Side-chain recognition between a nanobody and a Massilia CN hydrolase domain-containing protein

A surface that mixes aromatic rings, charged groups and exposed backbone poses a problem of balance. A binder has to cover the nonpolar patches closely while offering partners to the polar groups it removes from water. The target here, a CN hydrolase domain-containing protein from Massilia, presents such a surface across several strands and loops.

The target sequence, which may be one domain of the protein, is: MLNIDVNANHFHAALAEHWKTDSLPDFIGIIAGDGTMLAMEEKEDYVDRRPRYDIRPAGVTSIDSFPGDPEHYFTEVTPYIHRAPISGTDAYAICGEGVMGNEGFVAVVNPRGLVWAACFSVSNPFYEVRVVDYCVEARSTHEIIWRFPVERPWEIGFTYLDF

The starting nanobody sequence is: DVQLVESGGGLVQAGGSLRLSCAASGFTVSDYYMYWGRQAPGKGREWVSGIRRKGGYTAYASSVKGRFTISRDNAKNTLYLQMNNLKPEDTALYYCARIVGLKEGNDTGLYWGQGTQVTVSS

Structure prediction before any mutation:
Amino acid sequence: MLNIDVNANHFHAALAEHWKTDSLPDFIGIIAGDGTMLAMEEKEDYVDRRPRYDIRPAGVTSIDSFPGDPEHYFTEVTPYIHRAPISGTDAYAICGEGVMGNEGFVAVVNPRGLVWAACFSVSNPFYEVRVVDYCVEARSTHEIIWRFPVERPWEIGFTYLDF
Amino acid sequence: DVQLVESGGGLVQAGGSLRLSCAASGFTVSDYYMYWGRQAPGKGREWVSGIRRKGGYTAYASSVKGRFTISRDNAKNTLYLQMNNLKPEDTALYYCARIVGLKEGNDTGLYWGQGTQVTVSS
Repeated sequence: MLNIDVNANHFHAALAEHWKTDSLPDFIGIIAGDGTMLAMEEKEDYVDRRPRYDIRPAGVTSIDSFPGDPEHYFTEVTPYIHRAPISGTDAYAICGEGVMGNEGFVAVVNPRGLVWAACFSVSNPFYEVRVVDYCVEARSTHEIIWRFPVERPWEIGFTYLDF
Repeated sequence: DVQLVESGGGLVQAGGSLRLSCAASGFTVSDYYMYWGRQAPGKGREWVSGIRRKGGYTAYASSVKGRFTISRDNAKNTLYLQMNNLKPEDTALYYCARIVGLKEGNDTGLYWGQGTQVTVSS
């Protein structure tokens, strides 16, 4: 899997530059600040008209593996302003919407840059984020909480809310 | 003061159509992700369709895709849901929602209206 360092102070140059303007690789899965990426397979079923997820690692790659101009592989996301502090670190979690109306992302950031981002096309936007027990909990417009362990964000858990 | 006011609901026979409106005030609809949700009695809230602020890209729940169309009129600051080929299982309170957290003083969550009732009879 990826090597996540919440305290990272060195970042992939192209990733760091694009992050300054709210851009991420057009990629489904986990993007680490060092430019390594873990592809995630998105499987969903519907139960009572709401999605149920089975999202699993599918393989490791890197921004440097993409051919041609890096500008062709970046796309703009919309982060929301709220930040959730991660206790015992200088990092915080954020969330927002991806490019399409069914896309969302979650990220962990420290003052030096992007530690990791997680991007999905089945989530819808995430509109609420918090940190509980060293896990990032992001709430989507499907009213499903996605749980990302801060140092192992690919071990995703789900809570299906009833209202 | 953000307000969302839904209208256009009513009683309709299966196979019929309705157009719902969501009049917004206190913000500009094109600046935010907005969506329609619905809630049947005794059920949880279901996301139905959303529209992204940039580019106007849309998405639909699988249960309504091909039958419902979300749109907005920026001049009227209004969000719409055109509902065609309605089924009894579409019976619900329909509400529009705006995500709070882009630039507002409220920390997180949603603004939503009181909703408009849609009842589809067989």

All structures, and all verdicts on whether a mutation helps, harms or makes no difference, are computed rather than measured.

Target residues Y80, P125, Y127 and T141 offer surfaces for packing, while the acidic E97 leads into a loop, G98 to N102, with backbone groups available for hydrogen bonding. The starting nanobody meets the site with all three of its complementarity-determining regions (CDRs) and part of its framework. Each round makes one mutation in the parent sequence, meaning the best design so far, and is judged against it.

Round 1. Y33->N, in the binder's CDR1, has a strongly negative predicted effect. The tyrosine lies against target E97, G101 and P125 and forms a hydrogen bond to the backbone of target G101. With asparagine, the model finds no reliable arrangement of the complex. An amide can form hydrogen bonds, but this one is probably too short to span the same distance and too small to replace the ring.

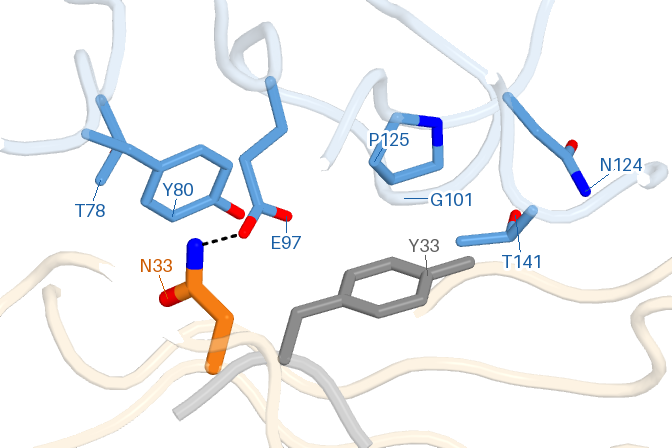
Binder Y33->N is shown among target residues including E97, G101 and P125, with the old side chain gray, the new one orange and the target's residues blue. These views use one predicted model apiece and draw its polar contacts as dashes; some don't hold up in repeat predictions, and the text doesn't count them.

Round 2. With V100->N in CDR3, predicted binding is improved. Neither valine nor asparagine makes a persistent contact with the target, although the neighboring binder residue I99 gains one with target P125. The mutation may shift the loop so that I99 sits more snugly, but that explanation is indirect. N100 is carried forward in the parent sequence.

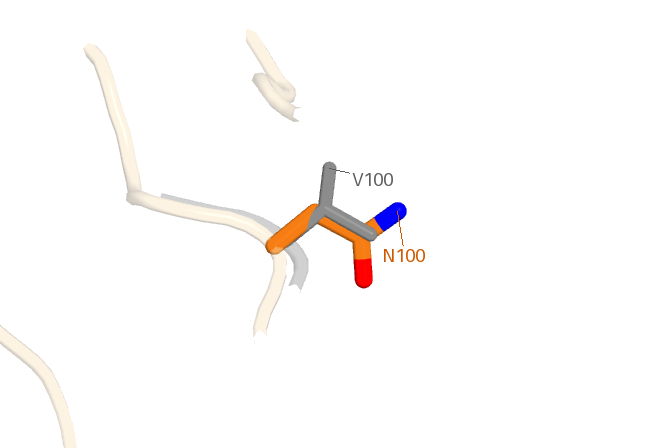
Binder V100->N is shown, with no target residue close enough to be drawn.

Round 3. The CDR3 mutation I99->M greatly reduces predicted binding. Isoleucine rests against target Y80, P125, Y127 and T141. Methionine retains Y127 and T141 but loses the others, and a new contact between binder N100 and target Y80 does not make up the difference. Both side chains are hydrophobic, so the likely distinction is shape: a flexible, unbranched chain seems to fill this patch less well than a compact, branched one.

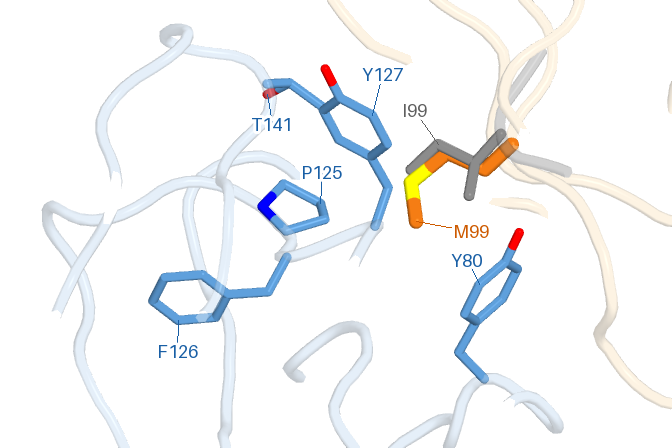
Binder I99->M is shown with target Y80, P125, F126, Y127 and T141.

Round 4. For Y33->I, the predicted effect is strongly negative. The variant cannot be placed on the target with confidence, whereas the parent's tyrosine covers target E97, G101 and P125. Isoleucine has neither a flat ring nor a group that could bond to the backbone of target G101, which suggests that hydrophobic bulk alone is insufficient here.

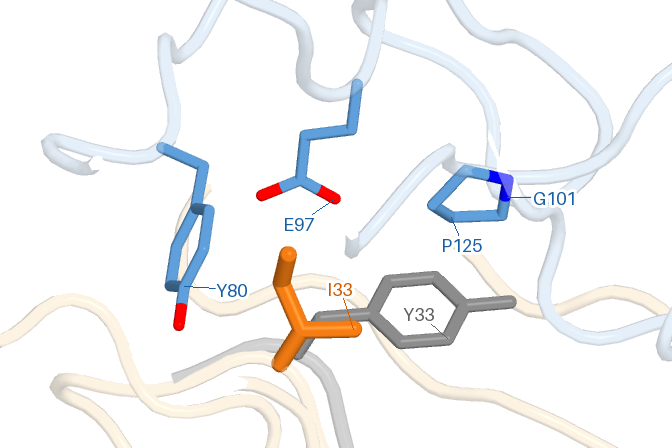
Binder Y33->I appears beside target Y80, E97, G101 and P125.

Round 5. Y33->F leaves predicted binding greatly reduced. Phenylalanine preserves the ring that meets target E97, G101 and P125 in the parent, yet no dependable bound structure emerges. Since only the hydroxyl is removed, the comparison points to that group, and probably its hydrogen bond to the backbone of target G101, as an important part of the interface.

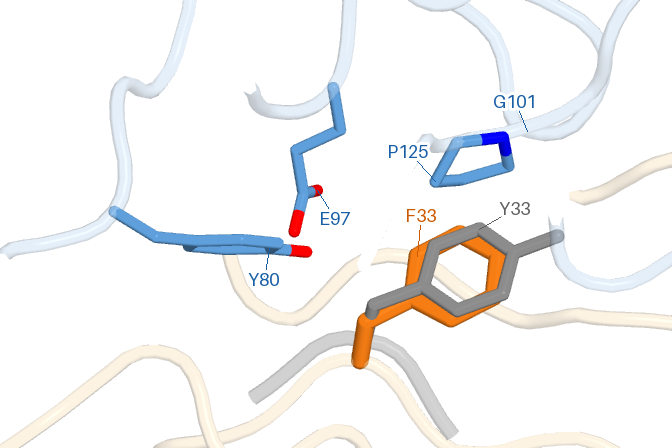
Target Y80, E97, G101 and P125 are drawn around binder Y33->F.

Round 6. In CDR2, R52->I has a large negative predicted effect. Arginine forms a salt bridge with target E97, hydrogen bonds to target T78 and to the backbone of G98 and V99, and also leans against V99. The isoleucine variant has no trustworthy placement. Its side chain can supply none of these polar interactions and may shield the target's polar groups from water without giving them a partner.

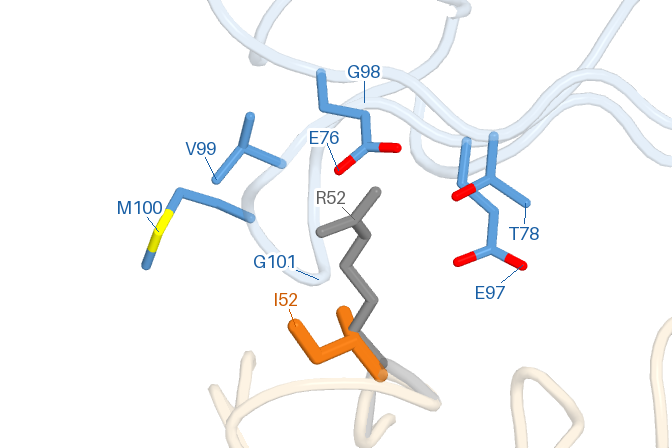
Binder R52->I is laid onto the earlier design's pose, near target residues including T78, E97, G98 and V99.

Round 7. Predicted binding is reduced by G101->A in the binder's CDR3. In the parent sequence this glycine only grazes target I81 and H82, and alanine makes similarly faint contact with Y80 and I81. These contacts do little to explain the loss. Glycine permits backbone angles and close approaches that other residues resist, and the loop may depend on that freedom.

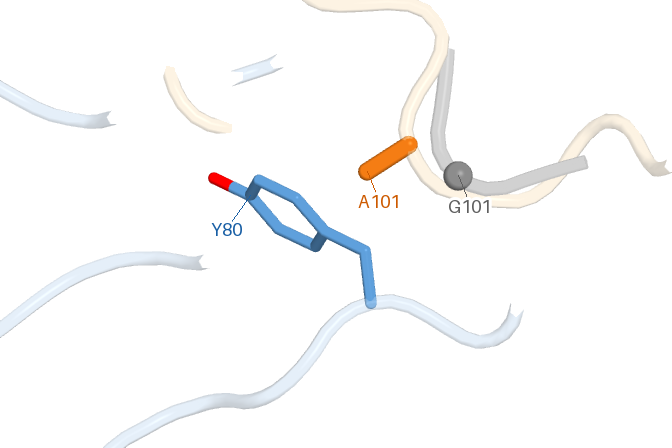
Binder G101->A is shown beside target Y80.

Round 8. Y35->A, in CDR1, sharply reduces predicted binding. The tyrosine sits against target T141, and once it is cut back to a methyl group the model no longer settles on a convincing complex. The ring may fill space at the interface, support the neighboring binder loops, or both; this mutation does not separate those roles.

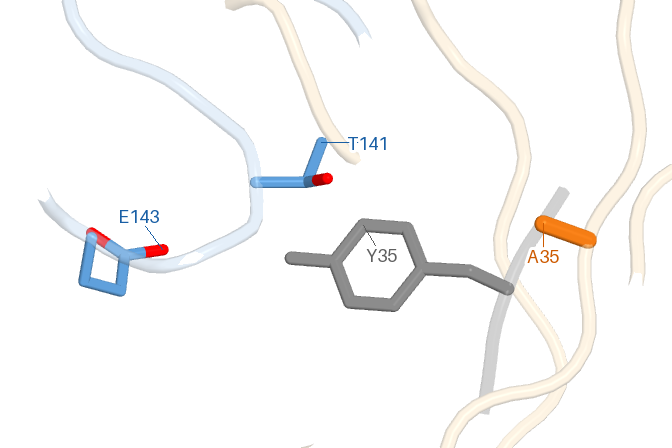
Binder Y35->A appears with target T141 and E143.

Round 9. The predicted effect of binder G101->L is negative. Leucine presses against the ring of target Y80, where glycine merely brushes I81 and H82. An aliphatic side chain on an aromatic surface is ordinarily a reasonable pairing, so the result suggests that accommodating it in this part of CDR3 costs more than the contact returns.

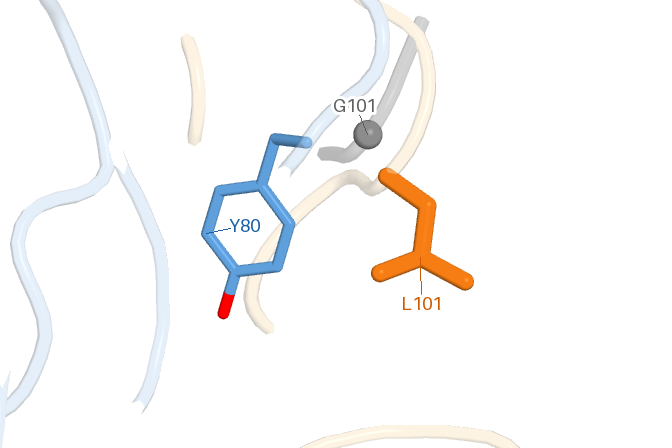
Target Y80 is drawn next to binder G101->L.

Round 10. After R52->N, predicted binding is essentially unchanged. Asparagine keeps a hydrogen bond to the backbone of target V99 while giving up the salt bridge with E97 and the bonds to T78 and G98. Arginine's larger network therefore seems to bring little net benefit, perhaps because a long, charged side chain is costly to immobilize and strip of water. The parent sequence retains R52.

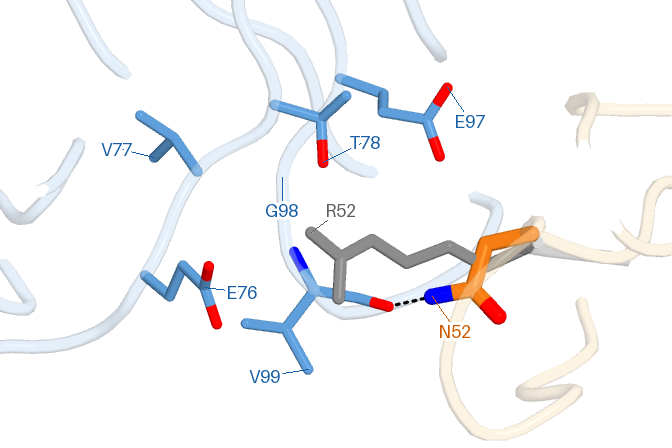
Binder R52->N is shown with target residues including T78, E97, G98 and V99.

Round 11. I99->L reduces predicted binding. Leucine reaches the same target residues as isoleucine, namely Y80, P125, Y127 and T141, while elsewhere binder Y57 loses its contact with target V99. The local contacts do not distinguish the two isomers. Moving the branch one carbon farther from the backbone may alter the closeness of fit and shift how the nanobody sits.

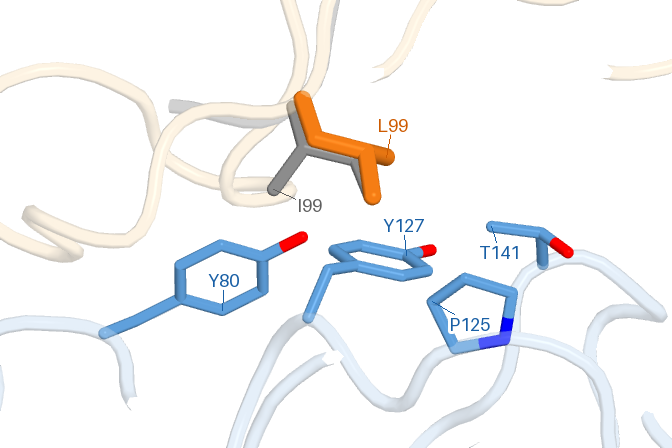
Binder I99->L appears among target Y80, P125, Y127 and T141.

Round 12. With binder G101->R, the predicted effect is strongly negative. Like leucine, arginine lies against target Y80 in place of glycine's glancing contacts with I81 and H82. It also brings a charge that finds no salt bridge, which may account for the larger penalty. Taken together, the substitutions suggest that this position is best left without a side chain.

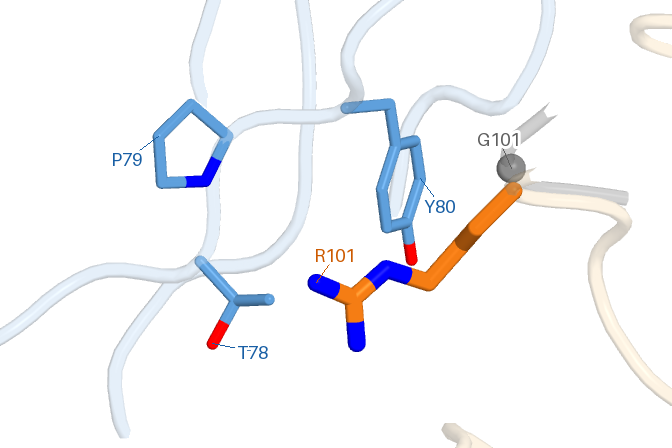
Binder G101->R is shown near target T78, P79 and Y80.

Round 13. R52->S has a positive predicted effect. Of arginine's interactions with target T78, E97, G98 and V99, serine preserves only the hydrogen bond to the V99 backbone. Elsewhere, binder S62 gains contact with target Y46. Arginine, asparagine and serine all make the backbone bond, which an isoleucine side chain cannot, and serine plausibly does so with the least crowding and loss of flexibility. S52 joins N100 in the parent sequence.

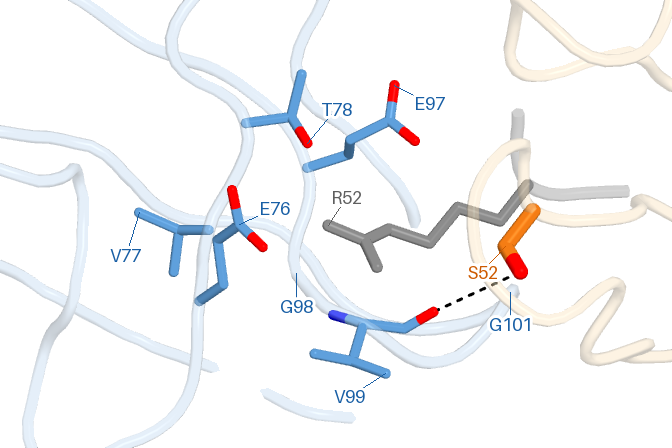
Target residues including T78, E97, G98 and V99 are drawn around binder R52->S.

Round 14. Predicted binding is improved by G55->F in CDR2. Neither glycine nor phenylalanine holds a lasting contact with the target, so the contacts leave this gain unexplained. An effect on the conformation of the loop is possible, since replacing glycine restricts the backbone. F55 is carried forward with S52 and N100.

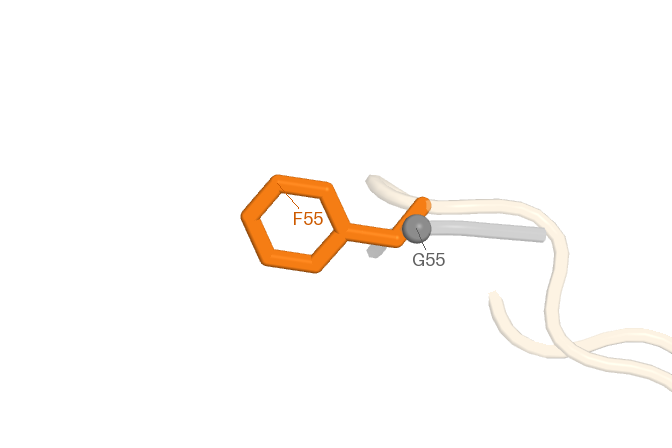
Binder G55->F is shown, with no target residue near enough to appear.

Round 15. L110->G, in CDR3, greatly reduces predicted binding. Leucine rests on the ring of target Y127, which glycine scarcely reaches, and binder S63 also loses its contact with target R49. Removing the side chain probably uncovers part of the aromatic surface and loosens CDR3, while the lost framework contact hints at a wider shift in the complex.

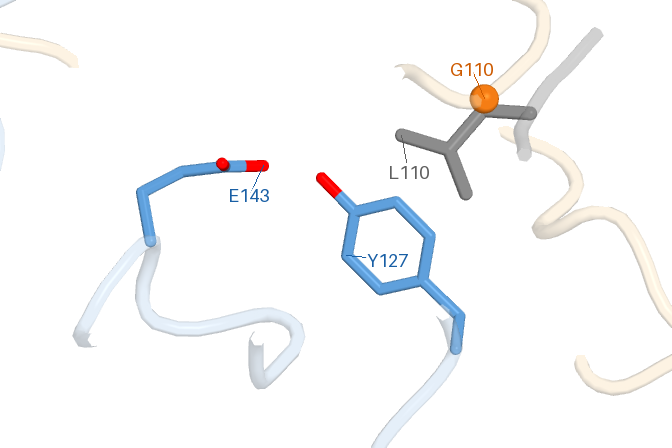
Binder L110->G appears beside target Y127 and E143.

Round 16. For I99->Y, the predicted effect is large and negative. Isoleucine fits among target Y80, P125, Y127 and T141, but the tyrosine variant yields no credible bound arrangement. A long, rigid ring is probably too much for a space that already discriminates among aliphatic side chains of similar size.

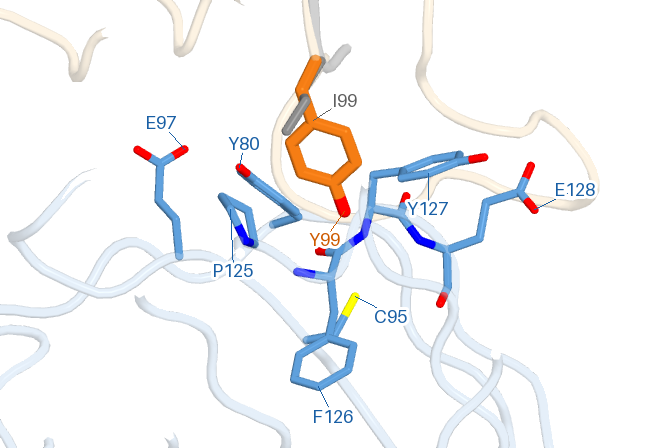
Binder I99->Y is laid onto the earlier design's pose, among target residues including Y80, P125 and Y127.

Round 17. With Y33->H, predicted binding is reduced. Histidine maintains tyrosine's packing against target E97, G101 and P125, but its hydrogen bond goes to E97 instead of the G101 backbone. The loss is milder than those seen with asparagine, isoleucine or phenylalanine, although those were made in an earlier parent. A polar ring appears to reproduce part of tyrosine's role while lacking its reach. The parent sequence keeps Y33.

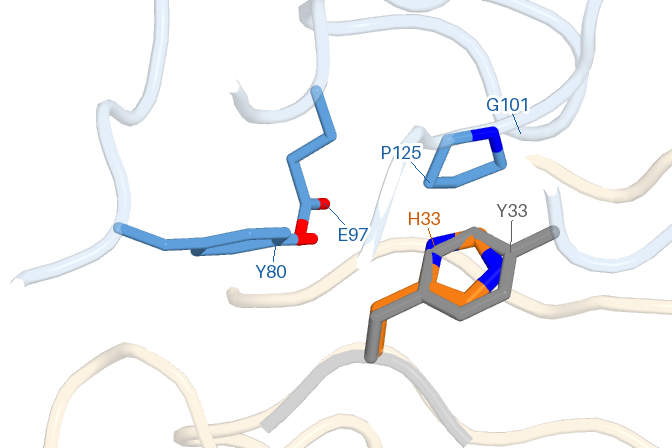
Binder Y33->H is shown with target Y80, E97, G101 and P125.

The best design of the series is the one from round 14. It combines V100->N, R52->S and G55->F, its predicted binding is greatly improved over the start, and its interface is modelled with confidence.

Its sequence is: DVQLVESGGGLVQAGGSLRLSCAASGFTVSDYYMYWGRQAPGKGREWVSGISRKFGYTAYASSVKGRFTISRDNAKNTLYLQMNNLKPEDTALYYCARINGLKEGNDTGLYWGQGTQVTVSS

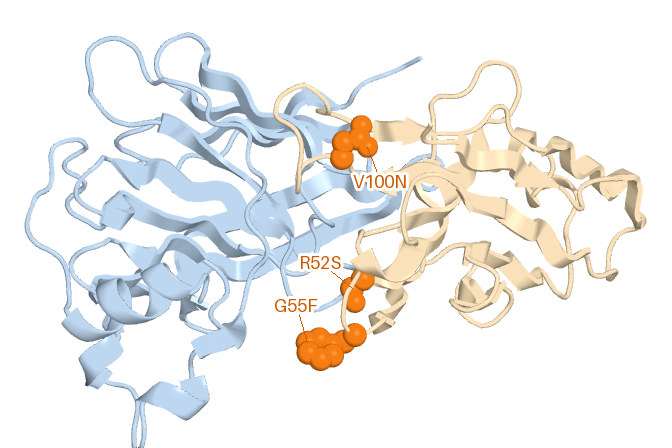
The whole final complex is shown with the target pale blue, the binder pale orange and the side chains that differ from the start as orange spheres.

The predictions favor a binder that fits the target's nonpolar patch precisely. Binder position 99 is best served by isoleucine against target Y80, P125, Y127 and T141, with leucine a poorer substitute and methionine and tyrosine much poorer. Binder L110 covers target Y127, and binder Y35 meets target T141. At binder position 33, the preference is for tyrosine, whose ring supplies packing and whose hydroxyl can reach the backbone of target G101.

Beside the target's V99 backbone, the predictions favor a small hydrogen-bonding residue at binder position 52, with no need for a salt bridge to target E97. In the final model, binder R53 bonds to target T78 and binder K54 pairs with target E76. Glycine is preferred at binder position 101, where the final model has a backbone hydrogen bond to target I81. Binder N100 and F55 are favored despite making no steady contact. The framework extends the interface, with W47 against target N124, T141 and H142, and K43, R45 and E46 paired with target D48, E143 and R49 respectively, although no round tests these contacts.

The changes to avoid, by these predictions, are removing the hydroxyl or ring of binder Y33, truncating Y35 or L110, reshaping I99, placing a nonpolar residue such as isoleucine at position 52, and adding a side chain at position 101, even one that makes a new contact.